A binder for this site on an NTP pyrophosphohydrolase from Bacillota had to cover a patch of nonpolar side chains while living with the charges around it. The target's strands offered leucine, isoleucine and phenylalanine, bordered by arginines and lysines, while a neighbouring loop and helix were acidic. The structures and binding effects described here were all computed, and none was measured.

Target sequence: MDYRRIRTQAIIMRGHHVLMVRTPGDHWMLPGGDAEEGETPEDALIRTVSFETGAEIKVIKHLTREKNVHEPYRLVLTFLGELESLSYDPSTYIGPLEVDWRSMRAPELKEEIYDKHLAGKERQ

Starting minibinder, 70 residues: EISEEQIEELAAEVESLAERAGGENDRVRYSVEIAKELIEDLKEEDDPEVKQELFEFIKEMLDALEEKLR

The two are predicted to dock like this:
Amino acid sequence: MDYRRIRTQAIIMRGHHVLMVRTPGDHWMLPGGDAEEGETPEDALIRTVSFETGAEIKVIKHLTREKNVHEPYRLVLTFLGELESLSYDPSTYIGPLEVDWRSMRAPELKEEIYDKHLAGKERQ
Amino acid sequence: EISEEQIEELAAEVESLAERAGGENDRVRYSVEIAKELIEDLKEEDDPEVKQELFEFIKEMLDALEEKLR
């Protein structure tokens, strides 16, 4: 089985909040994962976001690519996801990860999420 | 190394898929637009290893789209 070098992830917004996940005790990150064989990036995001967060999304467009930022990946591709439904309250969801809506007005998230992926793209 | 001709062939594949998809499948339509955006990223990528990985990713994506259109 070949090791994938590209990760896909989604920004899913509600107001100035973005849906994020983490392993308890680790940093918050955008939900997503690798495409499996026979899967488009859209399918991969729909599947992995649903599994990680309980959110059902539509993948709208590509936002950014980042090179060599997360081993073993050579690329991380970030997409805009539109929330269609949410089966569970993310703050109480019992999955393998913690899930929460995080404010992009918090300085670190403004820099890491809004400035990096959304600034300059929201007018398109 | 990824040639300009290979990139143009990839772009032609995307346009062919776009025409076949039409308006019949919303998810295929979004994936086609994403593929077009990634091809533009491919043209702009200067790092040969990243360019190769992105090329292969787009090819796999198009193969998956072909399967959806059968």

The starting binder faced the target with its second and third helices. Its Ile34, Leu38, Leu54 and Phe57 lay against a surface that included the target's Ile6, Leu75, Leu77 and Phe79. Around them, binder Asp41, Glu45 and Glu49 paired with basic target residues, and binder Lys68 with the target's Asp43.

The first mutant had histidine in place of Arg27, threonine in place of Ile34, aspartate in place of Glu45 and glutamine in place of Ala64. Under these substitutions, predicted affinity went down. No reliable binding pose emerged. Ile34 had rested on the target's Phe79 and Glu45 had paired with its Arg65 and Lys67, so shorter side chains may have served poorly, though no single substitution could be blamed.

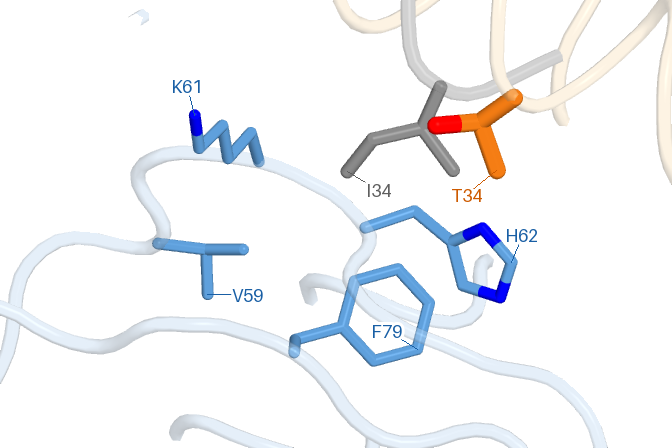
Threonine (orange) in place of Ile34 (gray), with target Val59, Lys61, His62 and Phe79 in blue. Here and below, any dashes link polar atoms that lie close in one sampled model; the text goes by what most predictions agree on, which may be fewer bonds.

Applied to the best design so far, still the starting sequence, aspartate in place of Glu49 was predicted to be binding-neutral. The glutamate, on the third helix, had formed a salt bridge with the target's Arg74, whereas the shorter acid found no lasting partner. That bridge appeared dispensable, and the substitution was not kept.

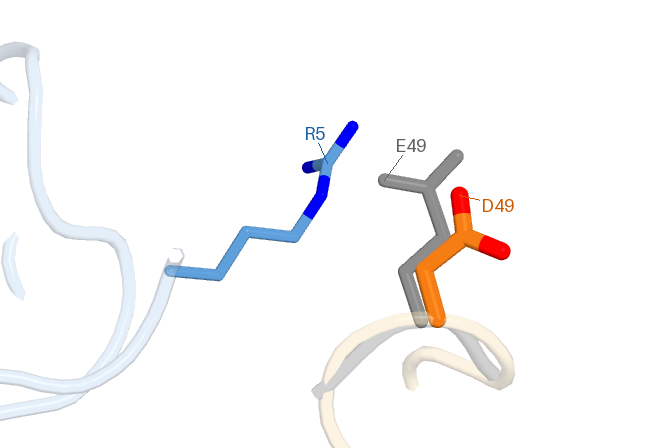
Aspartate in place of Glu49 near target Arg5, with the old binder laid onto the new pose.

With valine in place of Glu37, glutamate in place of Asp41, alanine in place of Glu45 and leucine in place of Met61, the binder was predicted to hold the target less firmly. Its placement was uncertain. The three original acids had engaged the target's His62 backbone, Arg65 and Lys67, and Met61 had touched its Pro41. Disturbing that polar network was one plausible cause.

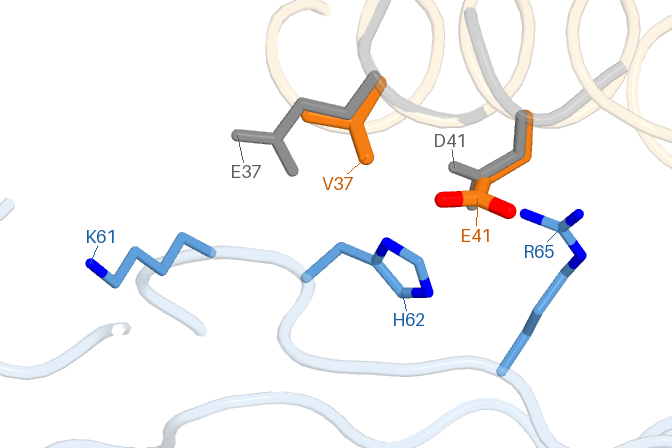
Glutamate in place of Asp41 and valine in place of Glu37, laid onto the earlier pose, with target Lys61, His62 and Arg65.

Next came phenylalanine in place of Arg27, methionine in place of Leu38, leucine in place of Glu44 and isoleucine in place of Lys68. Together they hurt predicted binding and left no dependable pose. Leu38 had sat against the target's His62 and Leu77, and isoleucine could not reproduce the lysine's salt bridge to target Asp43. Either change might have mattered.

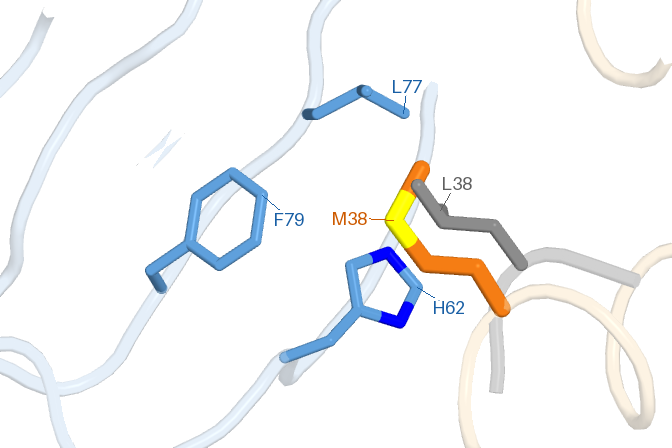
Methionine in place of Leu38, with target His62, Leu77 and Phe79.

Set against the best design so far, the mutant with valine in place of Ser31, methionine in place of both Leu38 and Glu44, and glutamine in place of Glu60 was computed to bind far more weakly. Its contacts could not be assigned. Valine lacked the hydroxyl with which Ser31 had hydrogen-bonded to the target's Glu42, and Leu38 was again replaced, but the effects were not separable.

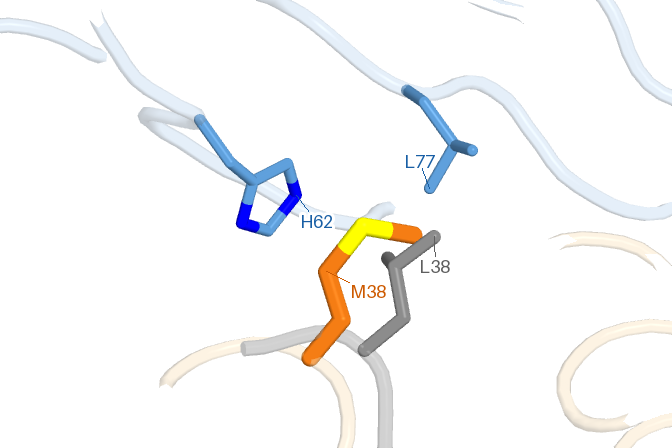
Methionine in place of Leu38, with target His62 and Leu77.

Under isoleucine in place of Leu65, predicted affinity fell. This third-helix leucine had leaned on the target's Thr40, and the mutant had no well-defined pose. Because the two residues are isomers, the likely issue was shape: isoleucine branches closer to the backbone and sits less easily in a helix.

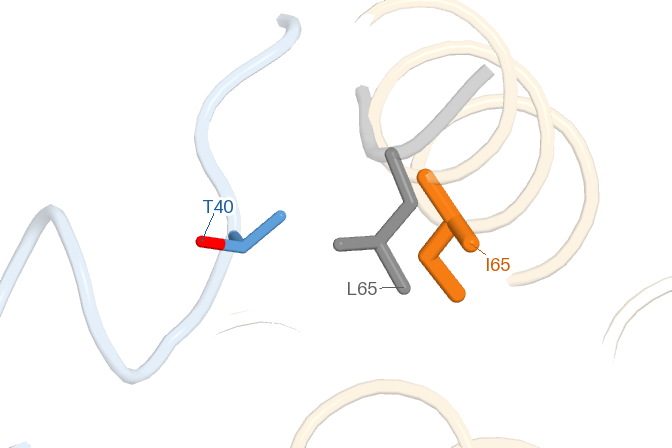
Isoleucine in place of Leu65, with target Thr40.

Applied to the best design so far, leucine in place of Glu37 disfavored modelled binding. The glutamate, on the binder's second helix, had hydrogen-bonded to the backbone of the target's His62. A leucine side chain could make no polar contact, and where the mutant would sit was unclear.

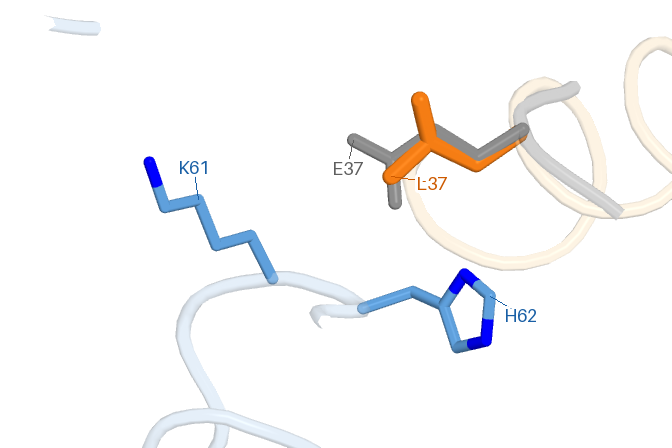
Leucine in place of Glu37, laid onto the earlier pose, with target Lys61 and His62.

With arginine in place of Glu37, the binder was predicted to hold the target about as firmly. Arginine only grazed the target's His62, while binder Arg27 gained a salt bridge to target Asp43. Losing the backbone hydrogen bond therefore could not fully explain the leucine result, and the position perhaps preferred a long polar side chain. Glutamate stayed.

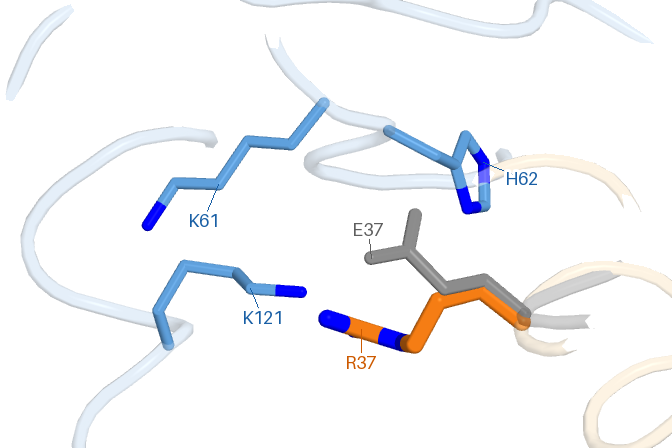
Arginine in place of Glu37, with target Lys61, His62 and Lys121.

Next came glutamine in place of Glu60, on the third helix. It left predicted binding essentially unchanged. The glutamate had no stable partner, and the amide hydrogen-bonded to the backbone of the target's Glu36. Such a bond may do little more than replace one to water, and the mutant was set aside.

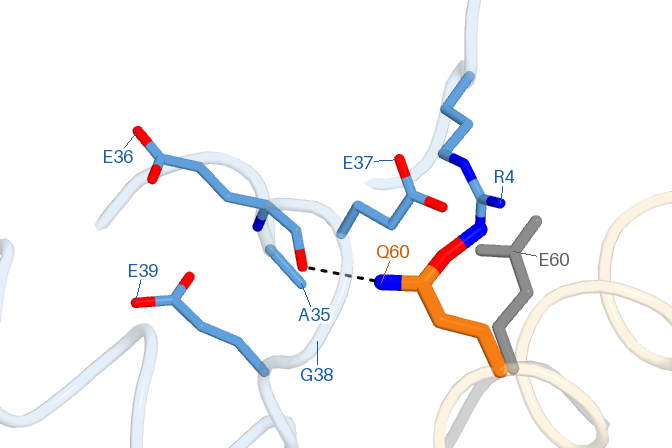
Glutamine in place of Glu60, with target Arg4 and Ala35 through Glu39.

Compared with the best design so far, the mutant with tryptophan in place of Glu44 was predicted to bind more weakly. Glu44, at the end of the second helix, had merely brushed the target's Arg65. With no trustworthy pose for the mutant, the contacts did not explain the loss.

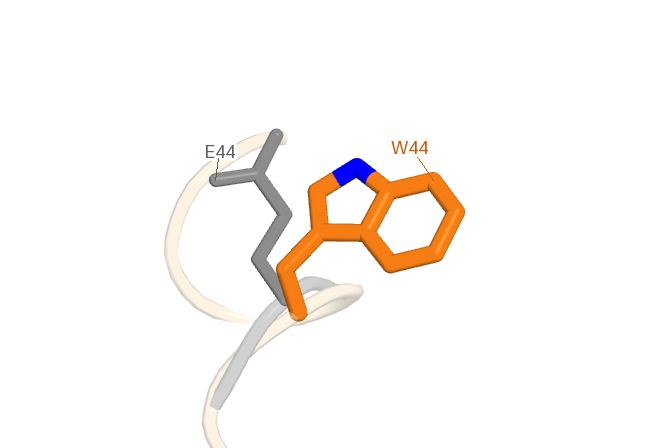
Tryptophan in place of Glu44, laid onto the earlier pose, with no target residue close enough to draw.

Under arginine in place of Glu45, predicted affinity dropped sharply. From the loop between the binding helices, the glutamate had formed salt bridges with the target's Arg65 and Lys67. The mutant could not be placed with confidence, probably because reversing the charge turned attraction into repulsion.

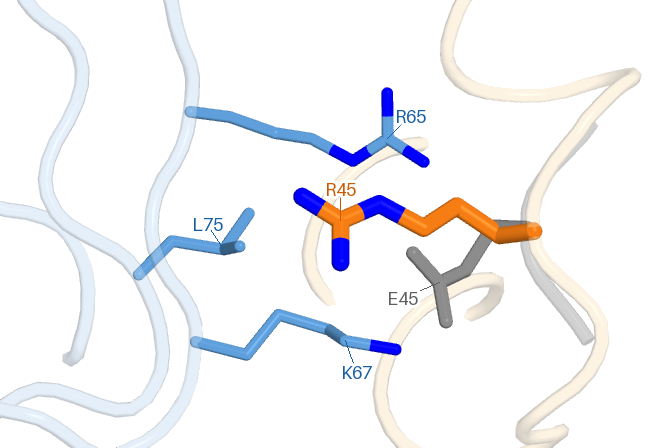
Arginine in place of Glu45, laid onto the earlier pose, with target Arg65, Lys67 and Leu75.

Applied to the best design so far, tyrosine in place of Val50 strongly favored predicted binding. Early in the third helix, valine had touched the target's Lys67 and Leu75; tyrosine instead lay against its Arg5, Ile6 and Arg74. An aromatic ring can cover both aliphatic carbon and the flat charged group of arginine, which plausibly suited this corner.

The whole binder also shifted. Its Tyr30 moved from target Lys58 to Lys61, its Ile34 reached target His62, and its Glu37 met target Arg65, while its Leu38 left the target's His62 and Leu77. Some of the gain may have come from this reseating. The mutant became the best design so far, and Tyr50 was carried forward.

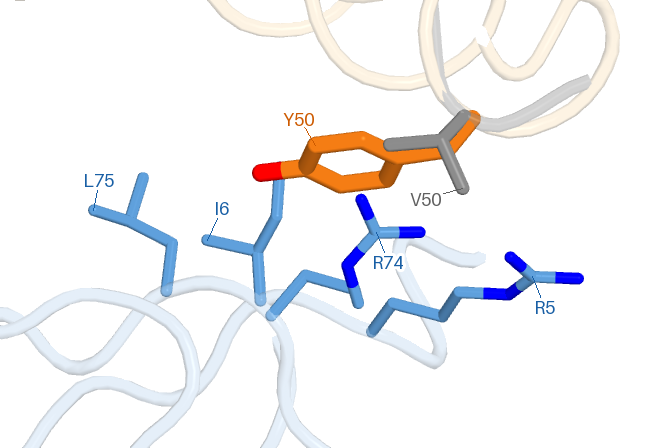
Tyrosine in place of Val50, with target Arg5, Ile6, Arg74 and Leu75 and the old binder laid onto the new pose.

With lysine in place of Glu60, the binder was expected to hold the target less firmly. In the shifted pose, Glu60 had packed against the target's Tyr3 and hydrogen-bonded both to it and to the target's Gly38 backbone. Lysine only rested against Gly38. The lost bonds seemed to outweigh any benefit of a positive charge near the acidic loop.

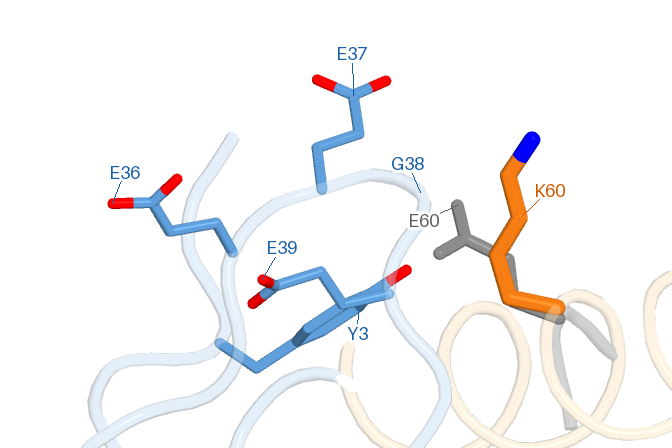
Lysine in place of Glu60, with target Tyr3 and Glu36 through Glu39.

Next came alanine in place of Ile34, serine in place of Asp41, aspartate in place of Tyr50 and leucine in place of Glu60. They hurt predicted binding badly, and the pose moved. Alanine scarcely reached the target's His62 and Phe79, serine gave up the salt bridges to its Arg65 and Lys67, and leucine had no steady partner. Asp50 paired with target Arg74 but lost the ring's packing on Arg5 and Ile6. Any of these losses could have contributed.

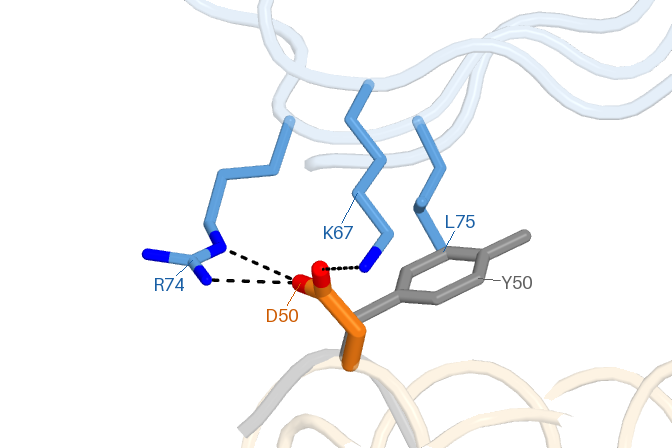
Aspartate in place of Tyr50, with target Lys67, Arg74 and Leu75 and the old binder laid onto the new pose.

Against the best design so far, the mutant with methionine in place of Leu38 was computed to bind far more weakly. This second-helix leucine had by then settled on the target's Leu75, and methionine yielded no convincing pose. Tested alone, the substitution suggested that hydrophobicity was not enough and that leucine's compact, branched shape mattered.

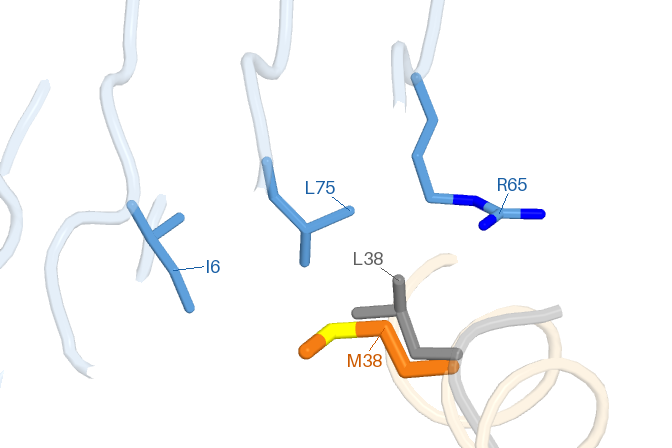
Methionine in place of Leu38, with target Ile6, Arg65 and Leu75.

Under phenylalanine in place of Glu53, predicted affinity declined. The third-helix glutamate had lain along the target's Met1, Tyr3 and Arg5 and hydrogen-bonded to the backbone of its Arg4 and Arg5. The ring contacted target Met1, Ile6, Arg74 and Leu75, but the binder moved, and its Asp41, Glu45 and Asp47 lost salt bridges. New packing apparently did not repay the polar losses.

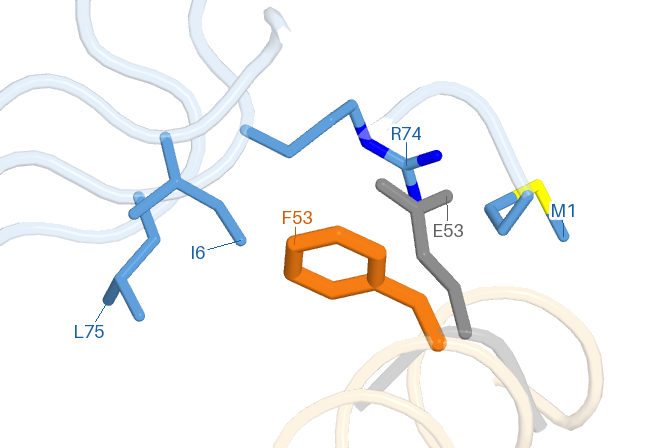
Phenylalanine in place of Glu53, with target Met1, Ile6, Arg74 and Leu75 and the old binder laid onto the new pose.

Applied to the best design so far, glutamate in place of Asp41 strongly disfavored predicted binding. The aspartate had bridged from the second helix to the target's Arg65 and Lys67; the mutant's arrangement was unresolved. Since the charge was unchanged, the extra methylene may have pushed the carboxylate out of position.

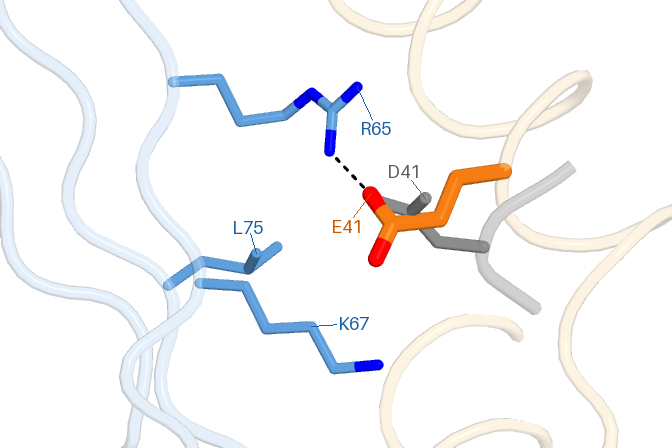
Glutamate in place of Asp41, with target Arg65, Lys67 and Leu75.

With arginine in place of Glu13, asparagine in place of Arg27, glutamine in place of Tyr30 and valine in place of Ala64, the binder was predicted to hold the target more firmly. Tyr30 had rested on the target's Ile60 and Lys61. Gln30 packed against its Lys61 and His62 and hydrogen-bonded to its Glu42 and His62 backbone, a role suited to an amide that both donates and accepts.

Val64 covered the target's Gly38 and Thr40, where alanine had hardly reached Thr40. Asn27 only skimmed target Glu42, and Arg13, on the first helix, made no persistent contact. Gln30 and Val64 were plausible contributors, but neither was tested alone. All four substitutions were carried forward.

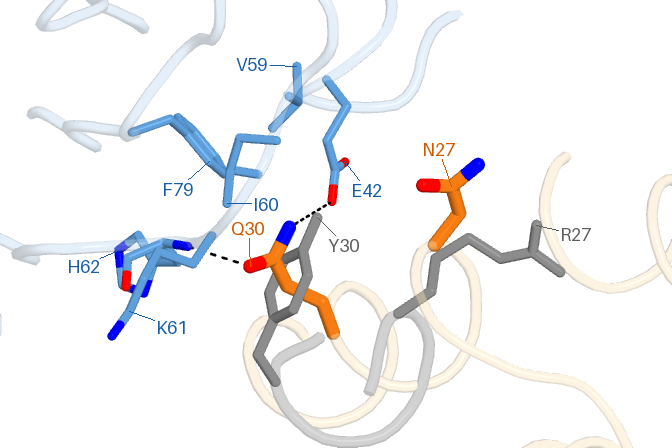
Glutamine in place of Tyr30 and asparagine in place of Arg27, with target Glu42, Val59 through His62, and Phe79.

Next came serine in place of Glu33, on the second helix. It made no appreciable difference to predicted binding. Neither side chain engaged the target consistently, which suggested a tolerant position, and glutamate was retained.

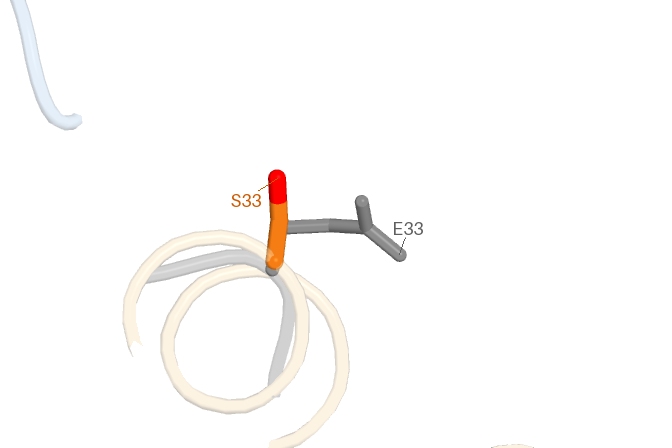
Serine in place of Glu33, with no target residue close enough to draw.

The best design overall carried Arg13, Asn27, Gln30, Tyr50 and Val64. It had a confidently modelled interface and was predicted to bind far better than the start.

Final sequence: EISEEQIEELAARVESLAERAGGENDNVRQSVEIAKELIEDLKEEDDPEYKQELFEFIKEMLDVLEEKLR

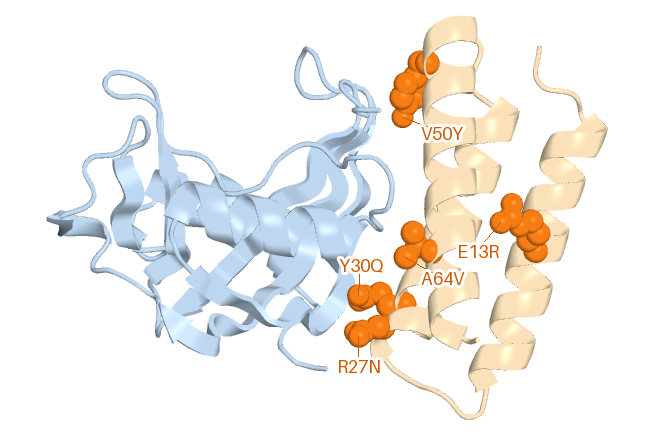
The final complex, with the target pale blue, the binder pale orange and side chains that differ from the start as orange spheres.

The predictions favored a closely fitted nonpolar centre. The clearest gain came from tyrosine at binder position 50, against the target's Arg5, Ile6 and Arg74. Binder Ile34 covered target His62 and Phe79, Leu38 met target Leu75, and Phe57 lay on target Tyr3, Ile6, Ala35 and Pro41. Further along the helix, the binder's nonpolar Met61, Val64 and Leu65 covered the target's Gly38, Thr40 and Pro41.

Around that centre, they favored acids facing the target's basic rim: binder Glu37 and Asp41 toward its Arg65 and Lys67 region, and binder Glu45, Asp47 and Glu53 toward its Arg5 and Arg74 region. Hydrogen-bonding side chains suited binder positions 53 and 60, which reached the target's backbone, and positions 30 and 31, which met its Glu42. Binder Lys68 complemented target Asp43.

In the binder, the predictions argued against arginine at 45, lysine at 60, and the hydrophobic replacements tried at 37, 44 and 53. They also disfavored seemingly conservative changes of length or branching at Leu38, Asp41 and Leu65, where this target appeared to want a particular shape as well as a particular chemistry.